Reading an antibody interface on a phage head-tail adaptor

The binder covers a patch on a phage head-tail adaptor from Mahella australiensis: one face of a helix, the loop leading into it, and nearby strands with an adjoining loop. All structures and binding effects here come from computation, with no measurement behind them.

Target: MYWVVKAMDAIDAMIAATNNLIAENPSKISIHRTEYIEDENGGRKKVEITLPPFSGRLVPSAAKPQMVRDEAGGLVRASWTLIAPPEADIRVGSDVEDTFIVNGQTFKVVGVIYRKWHDQAYAIHAEAEVML

Starting antibody Fv: VH: QVQLQQSDAELVKPGASVKISCKASGYDIFFEFMHWVKQKPEQGLEWIGYIVPLADLTKYNEKFKGKATLTADKSSSTAYMQLNSLTSEDSAVYFCKMEDGHYWGQGTTLTVSS VL: DIVMTQSQKFMSTSLGNRVSVTCKASQNVDDELAWFQQKPGQSPKTLIYSASNRASGVPDRFTGSGSGTDFTLTINNVQSEDLAEYFCQQSYSEPFTFGGGTKLEIK

The predicted pose of the binder on its target:
Amino acid sequence: MYWVVKAMDAIDAMIAATNNLIAENPSKISIHRTEYIEDENGGRKKVEITLPPFSGRLVPSAAKPQMVRDEAGGLVRASWTLIAPPEADIRVGSDVEDTFIVNGQTFKVVGVIYRKWHDQAYAIHAEAEVML
Amino acid sequence: QVQLQQSDAELVKPGASVKISCKASGYDIFFEFMHWVKQKPEQGLEWIGYIVPLADLTKYNEKFKGKATLTADKSSSTAYMQLNSLTSEDSAVYFCKMEDGHYWGQGTTLTVSS
Amino acid sequence: DIVMTQSQKFMSTSLGNRVSVTCKASQNVDDELAWFQQKPGQSPKTLIYSASNRASGVPDRFTGSGSGTDFTLTINNVQSEDLAEYFCQQSYSEPFTFGGGTKLEIK
Repeated sequence: MYWVVKAMDAIDAMIAATNNLIAENPSKISIHRTEYIEDENGGRKKVEITLPPFSGRLVPSAAKPQMVRDEAGGLVRASWTLIAPPEADIRVGSDVEDTFIVNGQTFKVVGVIYRKWHDQAYAIHAEAEVML
Repeated sequence: QVQLQQSDAELVKPGASVKISCKASGYDIFFEFMHWVKQKPEQGLEWIGYIVPLADLTKYNEKFKGKATLTADKSSSTAYMQLNSLTSEDSAVYFCKMEDGHYWGQGTTLTVSS
Repeated sequence: DIVMTQSQKFMSTSLGNRVSVTCKASQNVDDELAWFQQKPGQSPKTLIYSASNRASGVPDRFTGSGSGTDFTLTINNVQSEDLAEYFCQQSYSEPFTFGGGTKLEIK
């Protein structure tokens, strides 16, 4: 389609824009994943892994500007958005718990939104809450 | 509960300019493809263009280059379309539309009359 | 520009019937085709995206089919609230052009 401006031509620009946004204030994110799976005997076992790191950007959540008190009694923002490249492996579900640490604080992933253009993701917005 | 609230109807004279707003509530337009669409009776719908603030990307239907200018204000989550050098051919209803979730604004009627 | 043609400008039907609205692209648009419903005095509402996917909240009596150049919106069990104009739009290549619309009347 070298003479036609296809809608998909924007996807590479959007991925690059996401990576540039992350690079302005990056955090190294290592997802710690806890899964509960059924073993061969019908019981449950806990499987924990740490995924390869990726560069992400943690910002206050625009959708939920809630404040909570930390152990020292100070007010901190409870809800955050982790902006990640579209290839990052971030999950939420009843049998999976994804967490990560930024600046000594542990965050739990509570939602995952893919930002898409014509069914192709150009960013992940993972909603996260501070674990106290 | 995303809502796109557009500015009120405008009655203007030929040669003037107008700036139509589209305020998003419930979503951050910084990451959105925000489209603009023109509707005239009996001439149907025309795609004007889109803006994506994240990529600093603005695309226009060639027919509207020089007529329309798309901008956005991240802090107020508001997209804007400015129409210049107005003529009676610009009299129409104008819609904003979010790509994600398929939300439409309520429309802004522009009437250009001497 | 890709020209989107809705050959029937007007259609009439009765409650409970099945109707099909057609849309033809002047060149291949893959499945990058959306259908919109516009009731008198209202903004458009997206019914179908990507040729066959229903938007959230759209009744399952609305179905989209086709790919490439020939597309169909089928409305089963037509209800009185389906009185509207129906438009297609391709989003395969810029500019993202609309069909001319089909007005559905219910007898």

Numbering runs sequentially along each chain. Binder residues are marked VH or VL, and unmarked residues are the target's. Each step is compared with the parent sequence, the best design so far, which changes only when a variant beats it.

1. Q: Is VH p.Leu57Ser / VL p.Ser91Ala likely to gain or lose affinity? A: It is predicted to lose affinity. VH Ser57 gives up leucine's faint touch on Ala10, while VL Ala91 grazes Ala7 and His118 as serine does. VL Glu94 also loses its packing and backbone hydrogen bond with Val5, which may matter more.

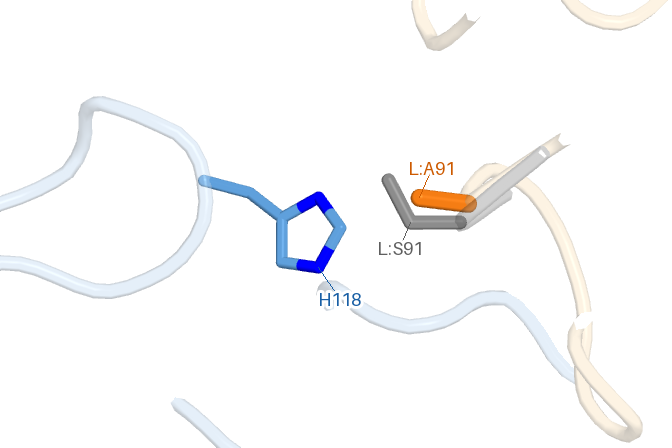
VL p.Ser91Ala beside His118, with the old side chain gray, the new one orange and the target blue. Each close-up shows one of several predicted models, with close polar atoms joined by dashes; the text follows the consensus of the predictions, so the two can differ.

2. Q: Does VH p.Phe31Ala / VL p.Ser93Ala outperform the parent sequence? A: No, it is predicted to bind far worse, and has no reliable pose. VH Phe31 normally rests against Leu21, Ile83 and His125, a space alanine is probably too small to fill. VL Ser93 only brushes Val4 through Ala7.

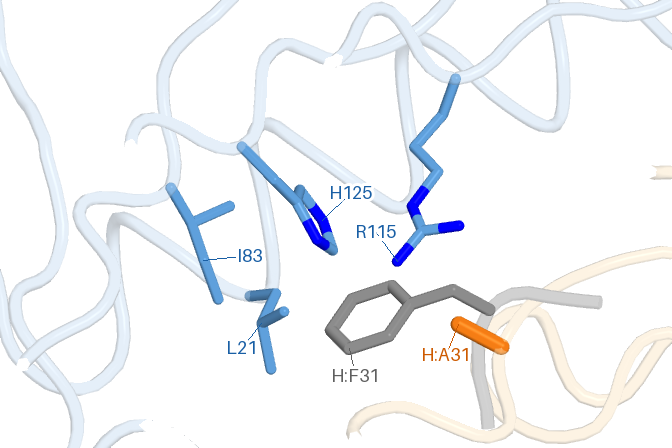
VH p.Phe31Ala laid onto the parent's pose, with Leu21, Ile83, Arg115 and His125.

3. Q: Would VH p.Phe31Leu / VL p.Ser93Thr tighten or loosen the grip? A: Loosen it greatly, the prediction says. VH Leu31 trades phenylalanine's packing partners for Met14, Ala17, Thr18 and Tyr122, and VH Leu54 loses three of those. VL Thr93 gains Val4 packing and a hydrogen bond to Val5. Hydrophobicity alone seems insufficient at VH 31.

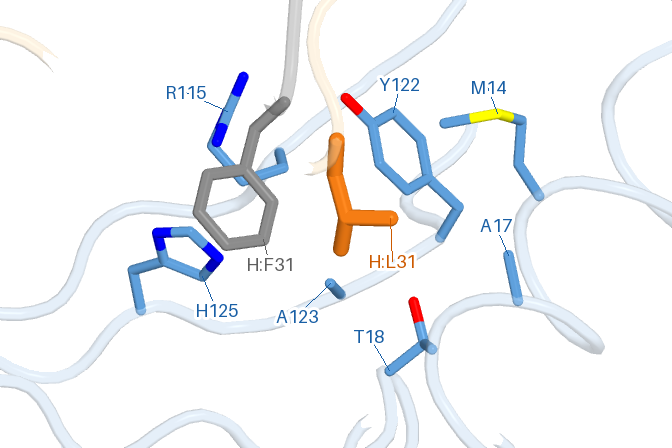
VH p.Phe31Leu with Met14, Ala17, Thr18, Arg115, Tyr122 and His125.

4. Q: How would VL p.Glu32Asp / VL p.Tyr92Arg change the interaction? A: It is expected to weaken it. The shorter VL Asp32 lets go of His118. VL Arg92 loses tyrosine's Lys6 packing and backbone bond to Ala7, and VL Glu94 leaves Val5. A positive charge may sit poorly beside Lys6.

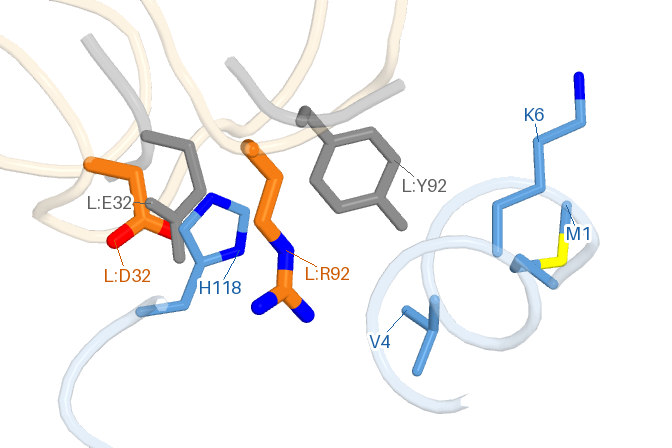
VL p.Glu32Asp / VL p.Tyr92Arg with Met1, Val4, Lys6 and His118.

5. Q: Is VH p.Glu99Arg / VL p.Tyr92Pro deleterious to binding? A: Yes, severely in the prediction, which finds no dependable pose. Arginine reverses the charge of VH Glu99, which lies against Trp117. Proline removes the ring contacting Lys6 and constrains a backbone that bonds to Ala7. Either could be responsible.

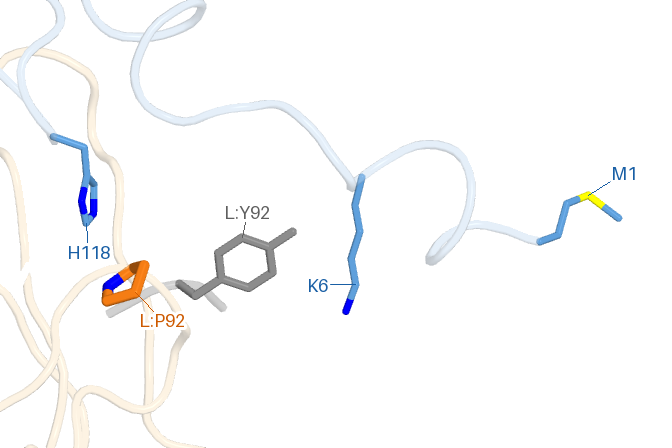
VL p.Tyr92Pro with Met1, Lys6 and His118.

6. Q: Is VH p.Ala55Trp / VL p.Ser93Leu likely to gain or lose affinity? A: A large loss is predicted, and the placement becomes uncertain. VH Ala55 skims the helix at Ala13, Met14 and Ala17, where tryptophan may lack room. The part played by VL Leu93 is unresolved.

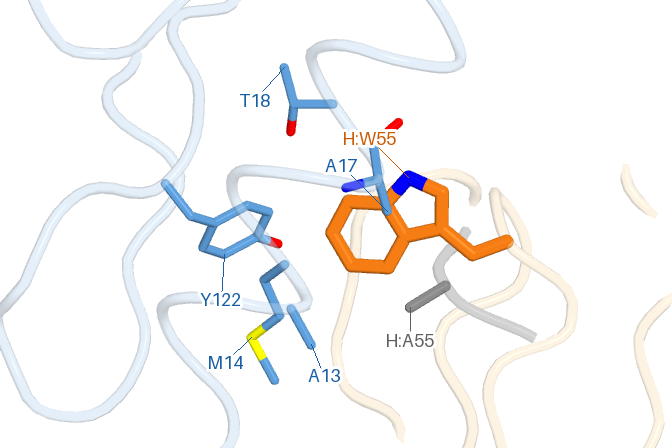
VH p.Ala55Trp with Ala13, Met14, Ala17, Thr18 and Tyr122.

7. Q: Does VH p.Tyr50Val / VL p.Phe96Arg outperform the parent sequence? A: No, it falls far short in the model, without a trustworthy pose. Both original rings press on Trp117, and VL Phe96 also meets Ala7. A small side chain and a charged one probably cannot rebuild that aromatic enclosure.

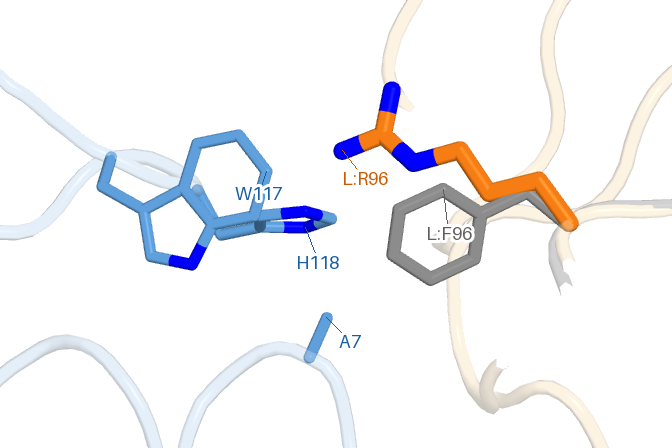
VL p.Phe96Arg laid onto the parent's pose, with Ala7, Trp117 and His118.

8. Q: Would VH p.Tyr50Ile / VH p.Glu99Asp tighten or loosen the grip? A: It is expected to loosen it greatly. VH Ile50 still meets Trp117, but the shorter VH Asp99 hardly reaches it. VL Tyr92 and VL Glu94 lose their backbone bonds to Ala7 and Val5, suggesting that the fit around Trp117 helps position the light chain.

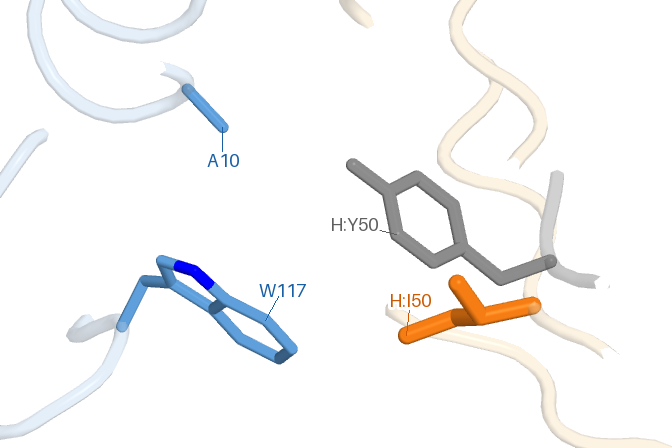
VH p.Tyr50Ile with Ala10 and Trp117.

9. Q: How would VL p.Glu32Asp / VL p.Ser93Tyr change the interaction? A: It is predicted to strengthen it. Where serine only brushes the loop, VL Tyr93 lies against Val4 and Lys6, whose nonpolar carbons suit a ring. VL Asp32 keeps the His118 packing without the hydrogen bond, and VL Ser91 now bonds to His118, though VH Leu54 loses Met14. Both swaps enter the parent sequence.

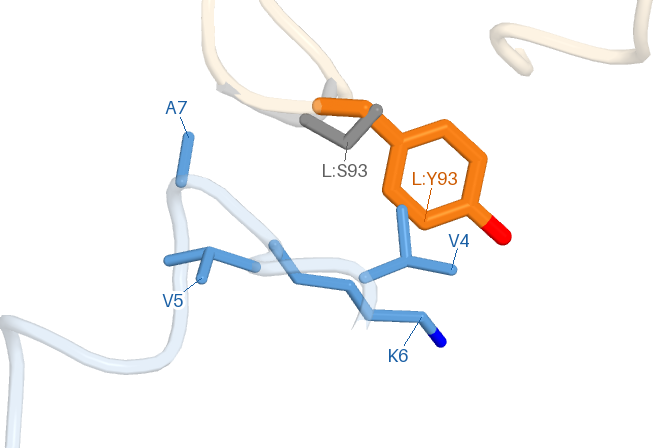
VL p.Ser93Tyr with Val4, Val5, Lys6 and Ala7.

10. Q: Is VH p.Phe31Asn / VH p.Leu57Phe deleterious to binding? A: Yes, the predicted damage is large, and no convincing pose emerges. Small, polar asparagine seems a poor partner for Leu21 and Ile83. The added bulk at VH 57, where leucine grazes Ala10, cannot be judged separately.

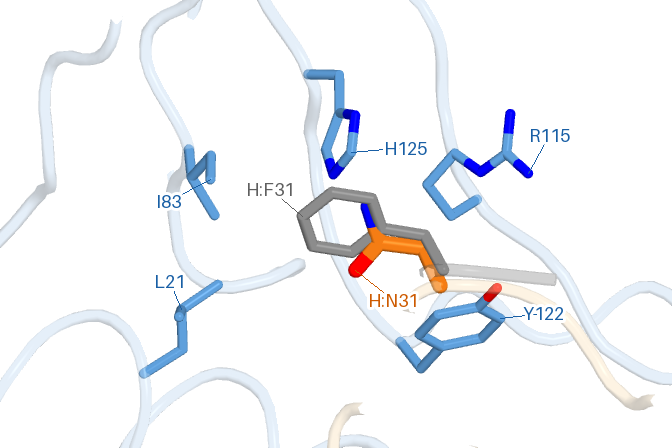
VH p.Phe31Asn with Leu21, Ile83, Arg115, Tyr122 and His125.

11. Q: Is VH p.Tyr50His likely to gain or lose affinity? A: Likely to lose it, by the computation. Histidine still lies against Trp117, so the contacts leave the loss unexplained. Perhaps tyrosine's larger, less polar ring covers the tryptophan better.

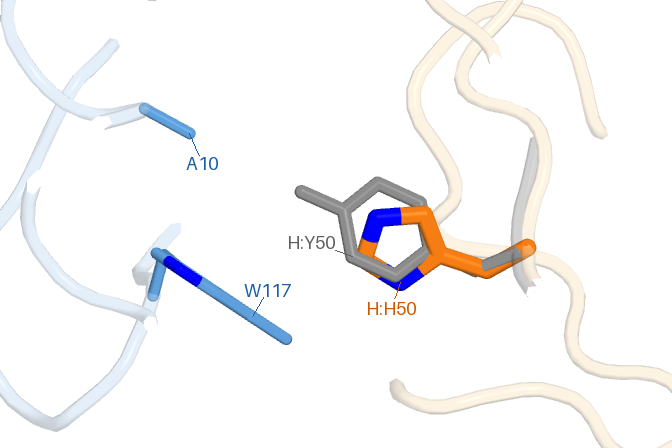
VH p.Tyr50His with Ala10 and Trp117.

12. Q: Does VH p.Phe31Glu / VL p.Ser91Tyr outperform the parent sequence? A: No, its modelled binding is far poorer. VH Glu31 forms a salt bridge with Arg115 and hydrogen bonds with Tyr122 and His125, but abandons Leu21 and Ile83. VL Tyr91 swaps serine's His118 bonds for packing, and VL Asp32 loses His118. The new polar contacts apparently cannot repay these losses.

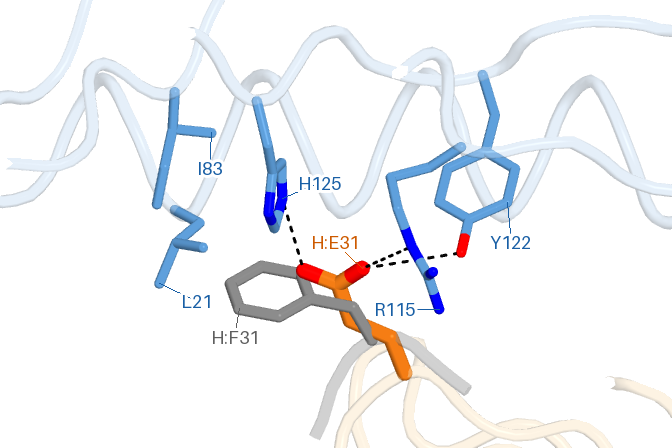
VH p.Phe31Glu with Leu21, Ile83, Arg115, Tyr122 and His125.

13. Q: Would VH p.Glu99Ile / VL p.Glu94Leu tighten or loosen the grip? A: Loosen it, as modelled. VL Leu94 keeps glutamate's packing and backbone bond with Val5. VH Ile99, however, loses Trp117, and neighboring VH Asp100 loses its Arg115 salt bridge, making the VH swap the likelier cause.

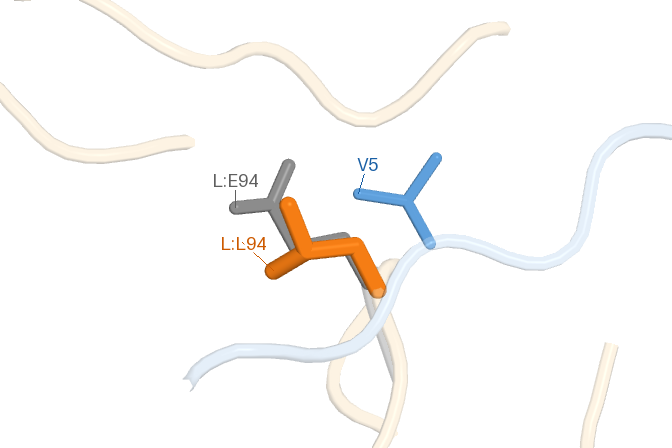
VL p.Glu94Leu with Val5.

14. Q: How would VH p.Val52Leu / VH p.Leu54Phe change the interaction? A: The prediction is a stronger one. VH Leu52 keeps valine's contact with Met14, and VH Leu57 joins it. VH Phe54 keeps Ala17 and exchanges Leu21 for Thr18 and Tyr122. Fuller coverage of the helix plausibly outweighs lost hydrogen bonds to Arg115 and Tyr122 and the loss of VH His35 from Trp117. Both swaps are kept.

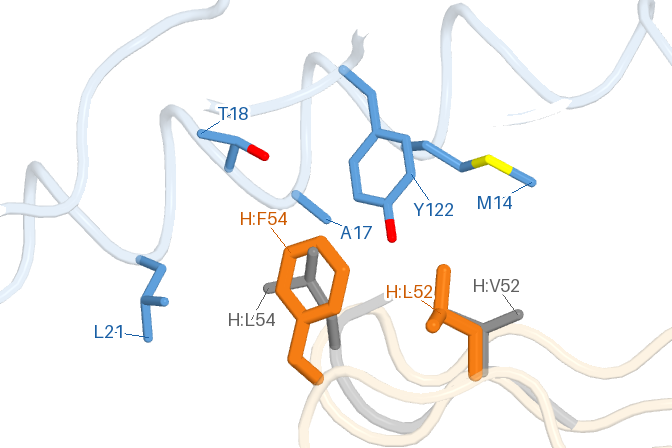
VH p.Val52Leu / VH p.Leu54Phe with Met14, Ala17, Thr18, Leu21 and Tyr122.

15. Q: Is VH p.Phe54Leu / VL p.Tyr93Ser deleterious to binding? A: Yes, heavily so in the model, and the pose becomes unreliable. One ring leaves the helix and Tyr122, the other Val4 and Lys6. The starting design docks with both smaller residues, so their effect apparently depends on the surrounding sequence.

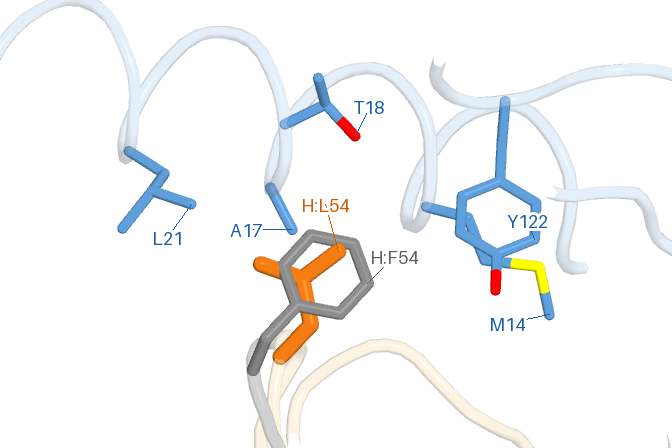
VH p.Phe54Leu with Met14, Ala17, Thr18, Leu21 and Tyr122.

16. Q: Is VL p.Asp32Glu / VL p.Tyr93Ser likely to gain or lose affinity? A: The expected loss is large. VL Glu32 packs and hydrogen bonds with His118, as aspartate does in this parent. VL Ser93 keeps Val4 and bonds to Val5 but loses Lys6. VL Tyr92 gains a bond to Lys6, while VL Ser91 loses its backbone bond to His118. These modest shifts do not fully explain the drop.

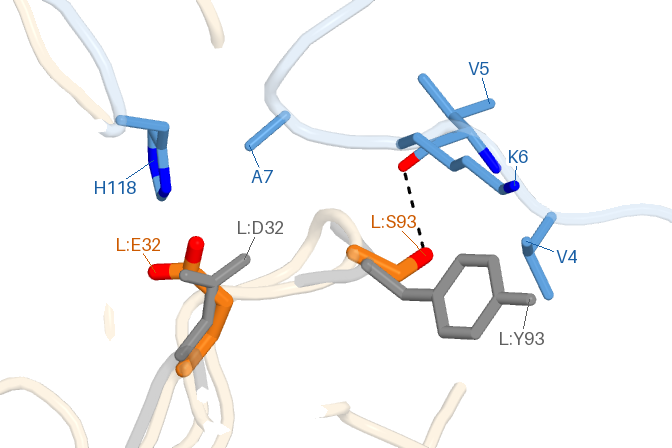
VL p.Asp32Glu / VL p.Tyr93Ser with Val4, Val5, Lys6, Ala7 and His118.

17. Q: Does VH p.Phe33Met outperform the parent sequence? A: Yes, it is predicted to bind better. Phenylalanine touches Met14, Trp117 and Tyr122, whereas methionine keeps only Trp117. VH Asp100 regains its Arg115 salt bridge, so the flexible side chain may let its neighbors settle better. The swap is kept.

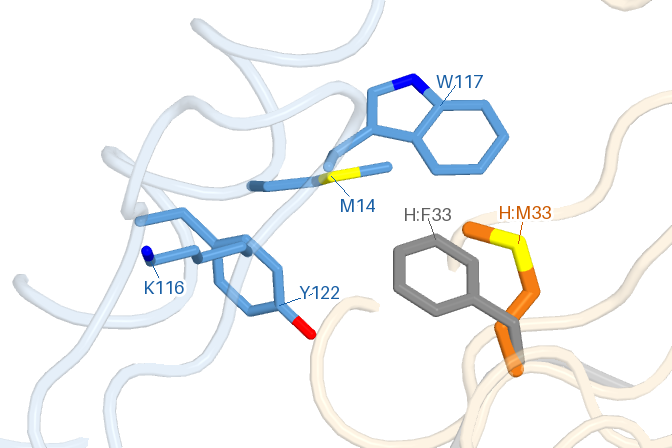
VH p.Phe33Met with Met14, Lys116, Trp117 and Tyr122.

The best design combines steps 9, 14 and 17, and is predicted to bind far better than the start, with a confidently modelled interface.

Final Fv: VH: QVQLQQSDAELVKPGASVKISCKASGYDIFFEMMHWVKQKPEQGLEWIGYILPFADLTKYNEKFKGKATLTADKSSSTAYMQLNSLTSEDSAVYFCKMEDGHYWGQGTTLTVSS VL: DIVMTQSQKFMSTSLGNRVSVTCKASQNVDDDLAWFQQKPGQSPKTLIYSASNRASGVPDRFTGSGSGTDFTLTINNVQSEDLAEYFCQQSYYEPFTFGGGTKLEIK

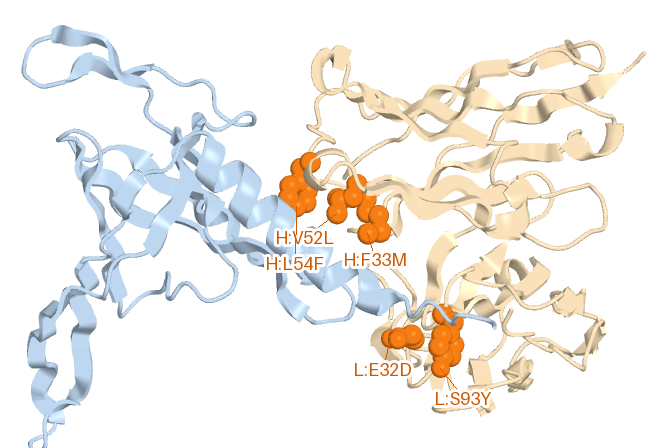
The final complex, target pale blue and binder pale orange, with side chains that differ from the start as orange spheres.

What does this target want? The predictions favor phenylalanine at VH 31 against Leu21, Ile83 and His125, and a Trp117 enclosed by VH Met33, VH Tyr50, VH Glu99 and VL Phe96. The helix face suits nonpolar cover from VH Leu52, VH Phe54 and VH Leu57. Along Val4 to Ala7, the favored arrangement is tyrosines at VL 92 and 93, with backbone bonds from VL 92 and 94. Acidic VH Glu32 and VH Asp100 pair with Arg115, while VL Asp32 and VL Ser91 hold His118.

The predictions argue against replacing VH Phe31, VH Tyr50, VH Glu99 or VL Tyr92, and against tryptophan at VH 55, tyrosine at VL 91 or arginine at VL 96. Most of those warnings rest on paired swaps; only the cost of VH His50 and the benefit of VH Met33 are isolated.